The target is a dihydroorotase from Sediminicola. The site in question combines loops, strands and a helical stretch, and the binder is a nanobody of 117 residues.

Target sequence: MRTFLFAIFLFCSTNAAMAQKNDIQISKGSIYKISEPTGHTYKHIDFPRRNIIIKRGAIANYNSLVGMDIVVKELIMNADGSTTAIIARKDGRPFFRFYPTVEANLEKALAIGELKKS

Starting nanobody: EVQLVESGGGLVQPGGSLRLSCVGSGRISSIVSMGWYRQAPGQEPEFLARIFRTGSTLYADSVKGRFTISRDLAKSTVYLQMDYLKPEDTAVYYCNAILLDSDVPAWGQGTQVTVSS

Predicted starting complex, target first:
Amino acid sequence: MRTFLFAIFLFCSTNAAMAQKNDIQISKGSIYKISEPTGHTYKHIDFPRRNIIIKRGAIANYNSLVGMDIVVKELIMNADGSTTAIIARKDGRPFFRFYPTVEANLEKALAIGELKKS
Amino acid sequence: EVQLVESGGGLVQPGGSLRLSCVGSGRISSIVSMGWYRQAPGQEPEFLARIFRTGSTLYADSVKGRFTISRDLAKSTVYLQMDYLKPEDTAVYYCNAILLDSDVPAWGQGTQVTVSS
């Protein structure tokens, strides 16, 4: 569980395939998979809080999200250079019955393992 | 605690090429992405390109096809290859790094690029 970004860049055990990943461009329509949250909920994917989900009449089980494919609907470049992705489920259904999209900090969600490549 | 140093700027003729370098030092394990921006006098800063921890890249439409971001992991260095340069590419070019454990990005000092006959 090494979190060295440059070490990952330096010594990812992928060989030529890792070098080719430098050419993969992120765009609208990019697909990722939701992985496990790093706490009681996701830190870098902005899902509604548990009490709000329950108040609207849905089940607030964040572990039910694990394995869902999502699609990037919009990319927003923030002033600090980070990228906000507006994401939706690939199957078109809303998150927790009522939320068609949520925002994610793409760099941090990928780095901490809350999102991963499909 | 992350330091970034840009280099490779200079004077180049229209149609020419330059490669900028950004060398990172310090707690580089905290870096989750690195990117390039530019700012011409009297203009707002402009995003150009970003490379993510995964190796994936993102480009502004204005430079797609002419500029290429890449990295040399052994040297802790990110590059911006700039081809087919135009006078409107004249600016100070900045490198930045997004950090996992901070809300404040690291910025380099900038390097001047001048495209002129």

Every structure and outcome here is a computed prediction, and nothing has been measured in the laboratory. Residues are numbered sequentially along each chain, without an antibody numbering scheme. Each trial mutates the parent, meaning the best nanobody so far.

## Trial 1

We begin with Ser29→Tyr in CDR1 and Ser56→Val in CDR2. Ser29 has no steady contact, while Ser56 rests against target Ile26. Is the variant predicted to retain less affinity than the parent?

Result: No, about the same, and the parent stays. The pose shifts, but Val56 still meets target Ile26 and Tyr29 finds no steady partner.

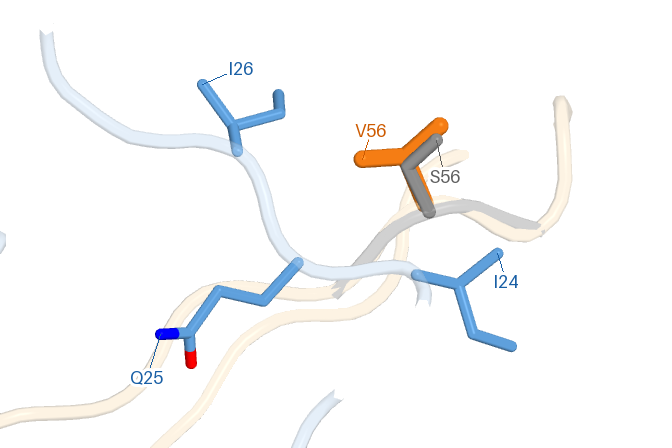
Ser56→Val near target Ile24, Gln25 and Ile26, with the old side chain gray, the new one orange and the target blue. Each close-up shows one of several predicted models, with close polar atoms joined by dashes; a bond that most other predictions lack is treated as absent in the text.

## Trial 2

Next come Val32→Ile and Phe52→Tyr. Val32 touches target Glu107 and Ala111, and Phe52 lies against target Ile26, Leu106 and Glu107. Do these mutations reduce the predicted hold?

Result: Yes, the hold is reduced, and both are dropped. No reliable pose emerges. Both add bulk near target Glu107, so crowding is possible, but either could be responsible.

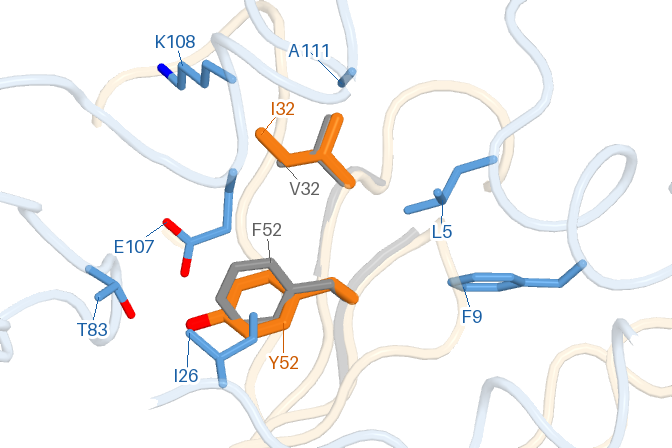
Phe52→Tyr and Val32→Ile near target Ile26, Glu107 and Ala111.

## Trial 3

Consider Thr54→Asp and Gly55→Trp in CDR2. Thr54 grazes target Leu110, and Gly55 grazes target Lys21 and Asn22. Is this a predicted improvement?

Result: Yes, and it becomes the parent. In a shifted pose, Asp54 forms a salt bridge with target Lys117 and binder Leu58 reaches target Leu75, while Trp55 has no steady partner. The new contacts may outweigh those lost by binder Arg50 and Asn96.

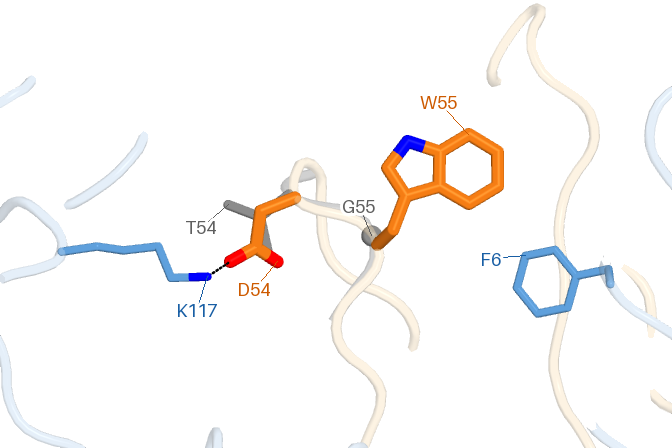
Thr54→Asp and Gly55→Trp with target Phe6 and Lys117.

## Trial 4

Now take Leu58→Ile in CDR2 and Asn96→Asp in CDR3. Leu58 covers target Leu75 and Met77, and Asn96 hydrogen-bonds to the backbone of target Gly81. Does the pair make a weaker predicted binder?

Result: Yes, far weaker, with no dependable pose, so the parent stands. Aspartate lacks asparagine's hydrogen-bond donor and brings a negative charge near target Asp80, a plausible but unisolated cause.

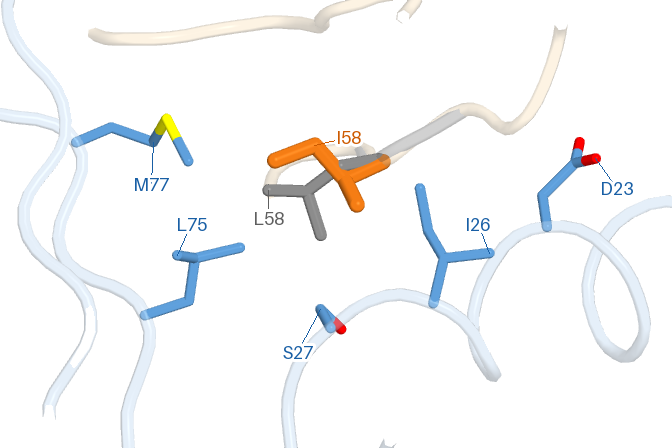
Leu58→Ile near target Ile26, Leu75 and Met77.

## Trial 5

Trp55→Asn replaces a large ring that has no steady target contact. Does the variant retain less predicted affinity?

Result: No, it holds more and becomes the parent. Asn55 also lacks a steady partner, though binder Pro105 now meets target Ser82. A small polar residue may suit an exposed loop better, but its own contacts do not explain the gain.

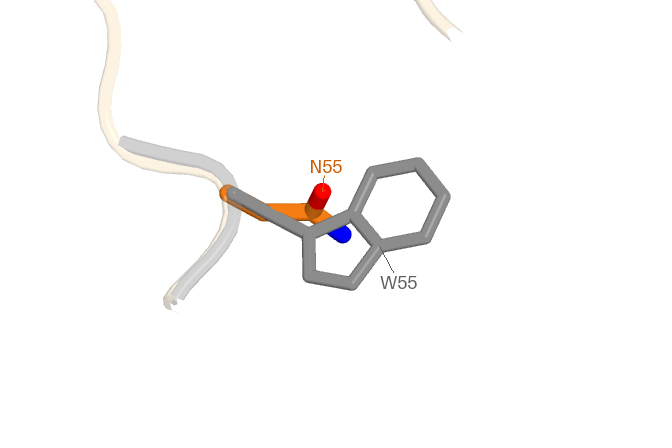
Trp55→Asn, with no target residue close enough to draw.

## Trial 6

Asp54→Lys reverses the charge paired with target Lys117, and Leu58→Ile reshapes the side chain on target Leu75 and Met77. Is the modelled hold reduced?

Result: No, it becomes firmer, and both carry forward. The pose shifts, Lys54 has no steady contact, and Ile58 keeps both partners. The salt bridge appears dispensable, and the tolerance of Ile58 points toward Asp96 as the trouble in trial 4.

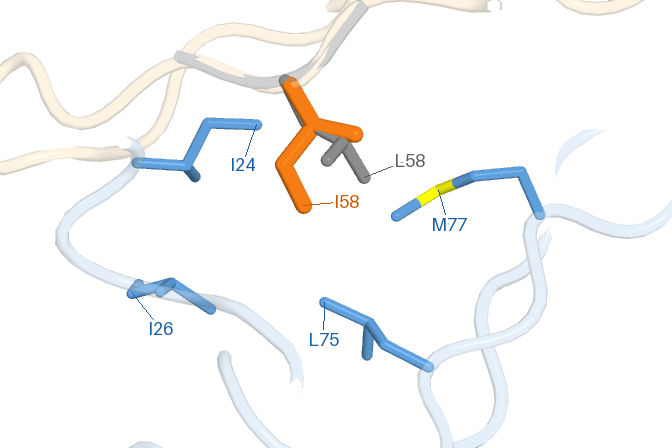
Leu58→Ile near target Ile24, Ile26, Leu75 and Met77.

## Trial 7

Here Arg53→Lys accompanies Ile58→Leu. Arg53 only brushes target Ala111, while Ile58 sits on target Leu75 and Met77. Do we predict an improvement?

Result: No, a large step backward, and we keep the parent. Lys53 has no steady partner and Leu58 keeps only target Met77. As the pose moves, binder Ser56, Ile98 and Pro105 each lose a contact, suggesting that even conservative swaps can unseat distant parts of the interface.

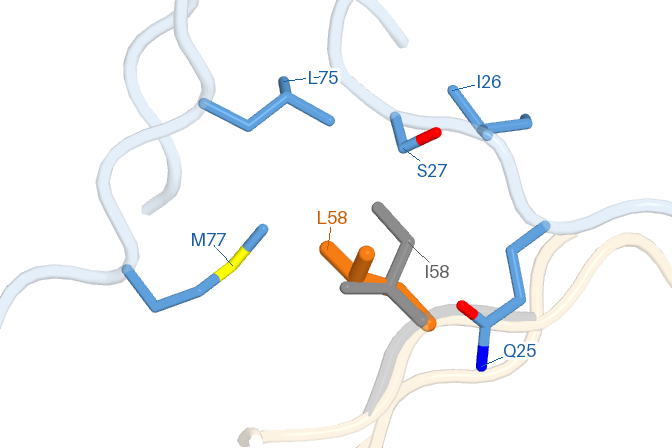
Ile58→Leu near target Ile26, Leu75 and Met77.

## Trial 8

Take Ser56→Ile with Leu100→Tyr. Ser56 touches target Ile26 and hydrogen-bonds to its backbone, while Leu100, in CDR3, leans on target Lys108, Ala111 and Ile112. Is the predicted binding weaker?

Result: Yes, much weaker, and both are discarded. No pose is trustworthy. Isoleucine cannot make serine's side-chain hydrogen bond, and tyrosine may fit the helix poorly, but we cannot separate the effects.

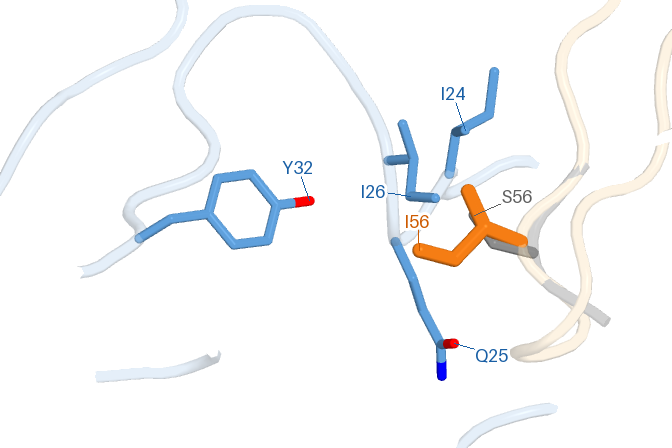
Ser56→Ile near target Ile24, Gln25 and Ile26.

## Trial 9

The mutations are Lys54→Arg and Pro105→Ile. Lys54 has no steady partner, whereas Pro105, in CDR3, nestles against target Gly81 and Ser82. Should we expect less affinity?

Result: Yes, far less is predicted, so the parent remains. The variant has no convincing pose. Proline is the likelier loss, since it both touches the target and restrains its own loop.

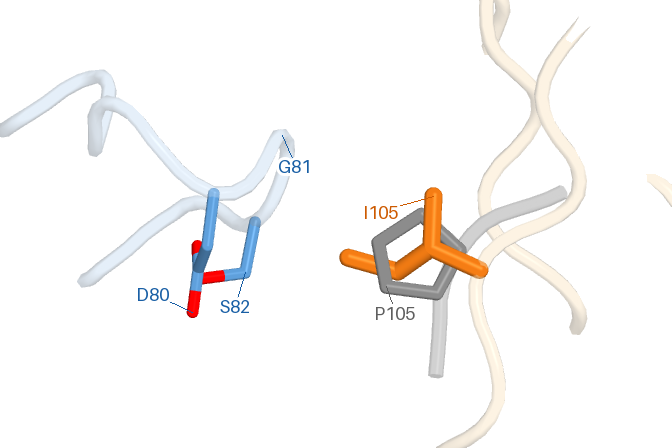
Pro105→Ile near target Asp80, Gly81 and Ser82.

## Trial 10

Ser33→Ala removes a CDR1 hydroxyl that hydrogen-bonds to target Glu107. Does that loosen the predicted hold?

Result: Yes, greatly, and serine stays. Ala33 hardly reaches the glutamate and the pose shifts, with binder Arg50 gaining a hydrogen bond to target Thr83 as binder Ile98 loses touch with it. The hydroxyl probably anchors the nanobody by satisfying the carboxylate.

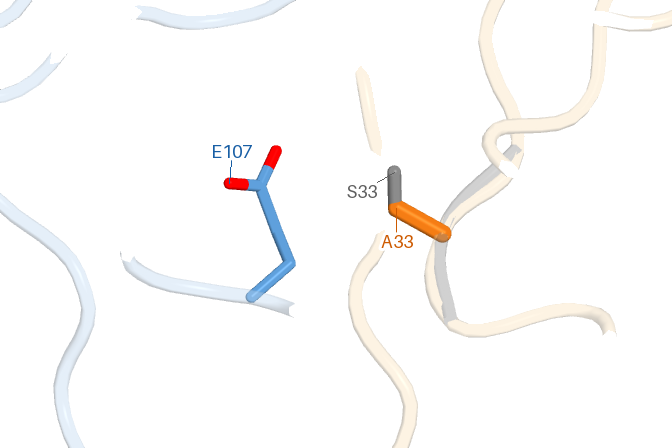
Ser33→Ala beside target Glu107.

## Trial 11

We try Arg53→Ile and Pro105→Leu. Arg53 skims target Ala111, and Pro105 contacts target Gly81 and Ser82. Is the variant a predicted improvement?

Result: No, it falls far behind the parent and is set aside. Without a credible pose, we have no new contacts to read. Both positions have appeared in earlier setbacks, so either could matter.

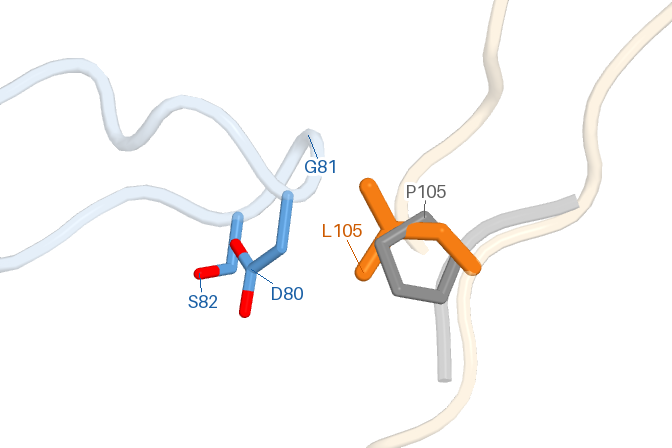
Pro105→Leu near target Asp80, Gly81 and Ser82.

## Trial 12

Leu100→Pro changes the side chain lying on target Lys108, Ala111 and Ile112. Does it make a weaker binder in the model?

Result: Yes, far weaker, with no reliable pose, and leucine stays. Proline offers less hydrophobic reach and constrains the backbone, so it may spoil both the fit to the helix and the shape of CDR3.

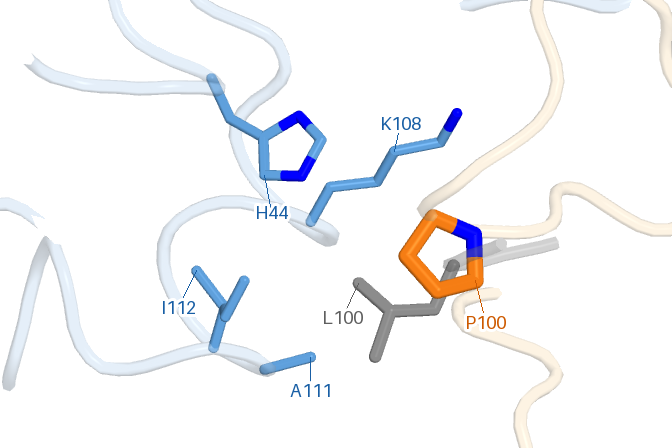
Leu100→Pro near target Lys108, Ala111 and Ile112.

## Trial 13

Lys54→Trp puts an aromatic ring where lysine makes no steady contact. Is less affinity predicted?

Result: No, more, and this is the new parent. Trp54 touches target Asp23, Ile24, Ile26, Glu107, Leu110 and Ala111, and binder Asn55 gains a hydrogen bond to target Asp23. The broad ring probably helps by burying hydrophobic surface between the target's loop and helix.

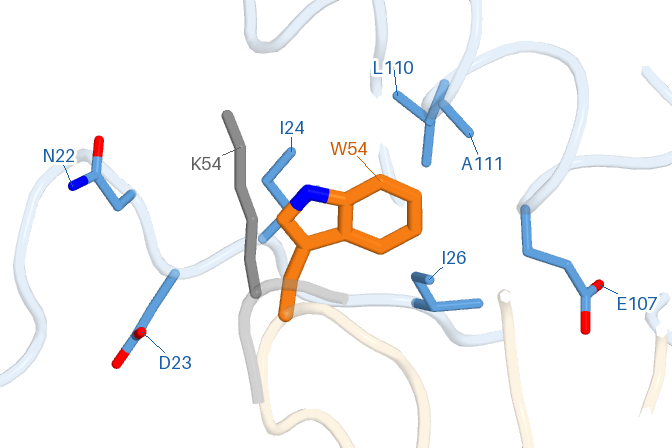
Lys54→Trp among target Asp23, Ile24, Ile26, Glu107, Leu110 and Ala111.

## Trial 14

Now consider Val32→Leu and Arg50→Lys. Val32 touches target Glu107, and Arg50 hydrogen-bonds to the backbone of target Gly81. Is the computed hold reduced?

Result: No, it is essentially unaffected, and the parent stays. Leu32 adds target Lys108 and Ala111, while Lys50 bonds to target Thr83 and forms a salt bridge with target Glu107. Binder Ile58, Ile98 and Leu100 each lose a contact, perhaps cancelling these and other gains.

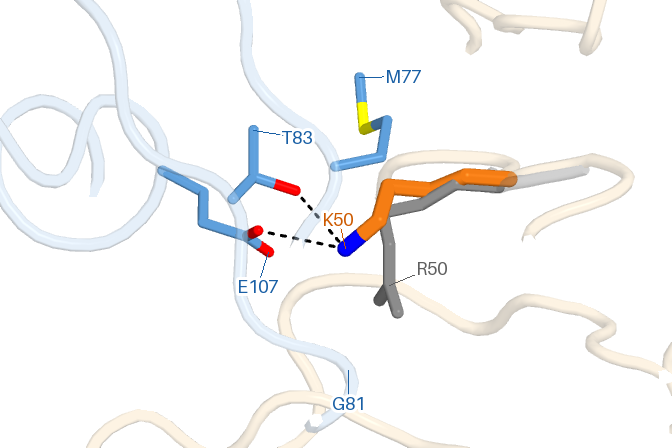
Arg50→Lys near target Met77, Gly81, Thr83 and Glu107.

## Trial 15

Next are Phe52→Leu and Ile98→Glu. Phe52 spans target Ile26 and Glu107, and Ile98 meets target Ser82, Thr83 and Glu107. Does predicted binding improve?

Result: No, it takes a large step back, and neither is kept. Glu98 hydrogen-bonds to target Thr83 and Asn105, but Leu52 loses target Ile26. The shifted pose also breaks binder Ser33's hydrogen bond and pulls binder Trp54 off target Asp23 and Ile24. The new polar bonds apparently cannot repay those losses.

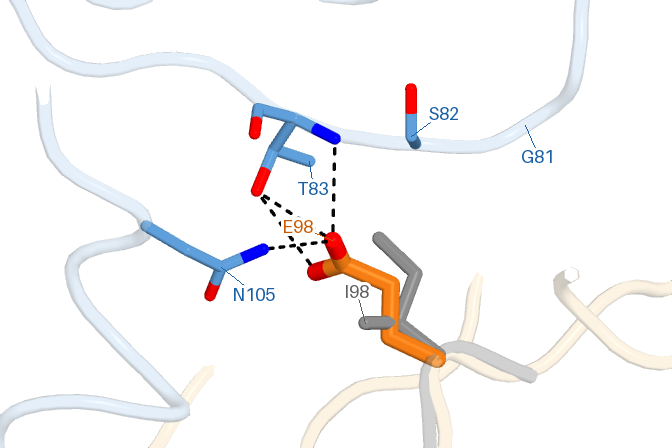
Ile98→Glu near target Gly81, Ser82, Thr83 and Asn105.

## Trial 16

Pro105→Asn alone replaces the ring against target Gly81 and Ser82. Is the nanobody predicted to bind more weakly?

Result: Yes, weaker, so proline stays. Asn105 hydrogen-bonds to the backbone of target Gly81, but binder Asn96 loses its bond there. One bond seems merely to replace another, at the cost of proline's packing and rigidity.

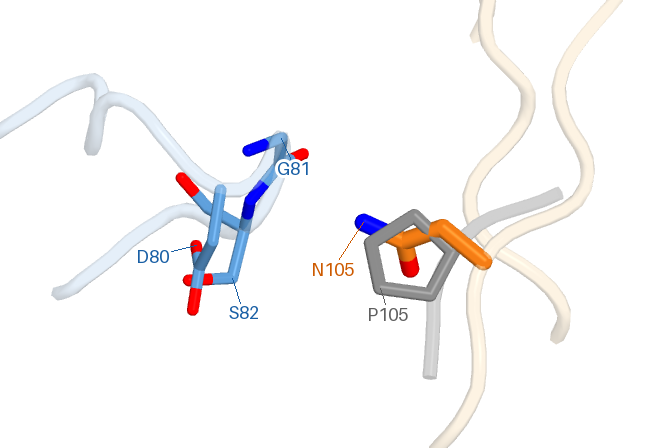
Pro105→Asn near target Asp80, Gly81 and Ser82.

## Trial 17

Ser56→His enlarges a residue that touches target Gln25 and Ile26 and bonds to the latter's backbone. Does the variant retain less modelled affinity?

Result: Yes, far less, and it is dropped. His56 bonds to target Ser27 instead, and in the shifted pose binder Trp54 and Asn55 both lose target Asp23. Valine was tolerated in an earlier parent, so size may matter here as well as the hydroxyl.

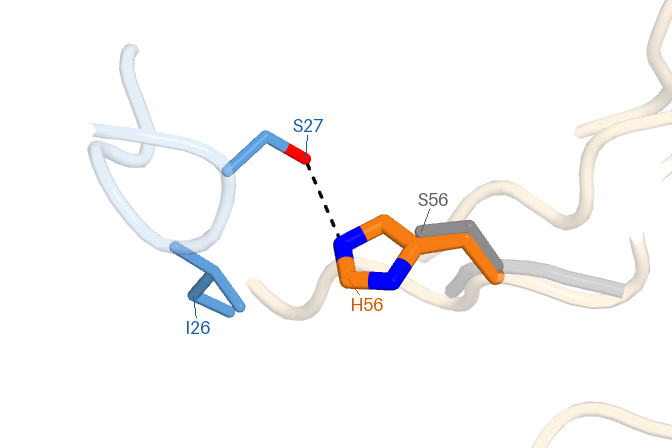
Ser56→His beside target Ile26 and Ser27.

## Trial 18

Take Asp103→Asn and Pro105→Arg, both in CDR3. Asp103 lightly touches target Lys108, and Pro105 rests on target Gly81 and Ser82. Does the predicted hold weaken?

Result: Yes, sharply, and the parent stands. No dependable pose appears. Losing proline fits the earlier pattern, though removing a negative charge near the target's lysine may contribute.

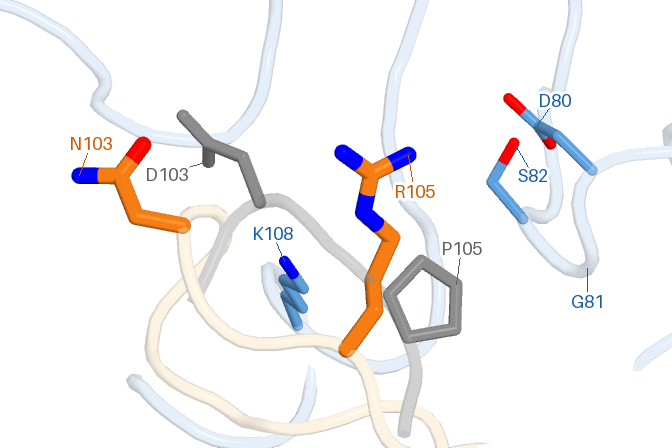
Pro105→Arg and Asp103→Asn near target Asp80, Gly81, Ser82 and Lys108.

## What the target asks of a binder

The best design comes from trial 13 and carries Thr54→Trp, Gly55→Asn and Leu58→Ile, all in CDR2. It is predicted to bind far better than the starting nanobody, with a confidently modelled interface.

Final nanobody: EVQLVESGGGLVQPGGSLRLSCVGSGRISSIVSMGWYRQAPGQEPEFLARIFRWNSTIYADSVKGRFTISRDLAKSTVYLQMDYLKPEDTAVYYCNAILLDSDVPAWGQGTQVTVSS

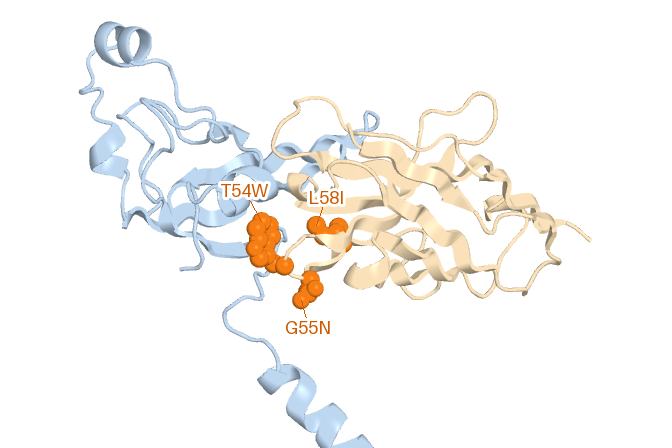
The final complex, with the target pale blue, the binder pale orange and the changed side chains as orange spheres.

In CDR2, the predictions favor tryptophan at binder position 54, bridging target Ile24 and Ile26 to Leu110 and Ala111. Beside it they favor asparagine at 55 for target Asp23 and a small serine at 56 for the backbone of target Ile26. In CDR1, they favor Ser33's hydroxyl facing target Glu107.

In CDR3, they favor Leu100 against the helix and Pro105 against target Gly81 and Ser82. Binder Phe52, Ile58 and Ile98 supply further hydrophobic packing and Asn96 a hydrogen bond, though these were changed only in pairs.

The predictions argue against bulk at binder position 56, proline at 100, losing the hydroxyl at 33 or the proline at 105 and, less certainly, acidic residues at 96 or 98. Added salt bridges and hydrogen bonds are no guarantee of better predicted binding when existing packing is lost.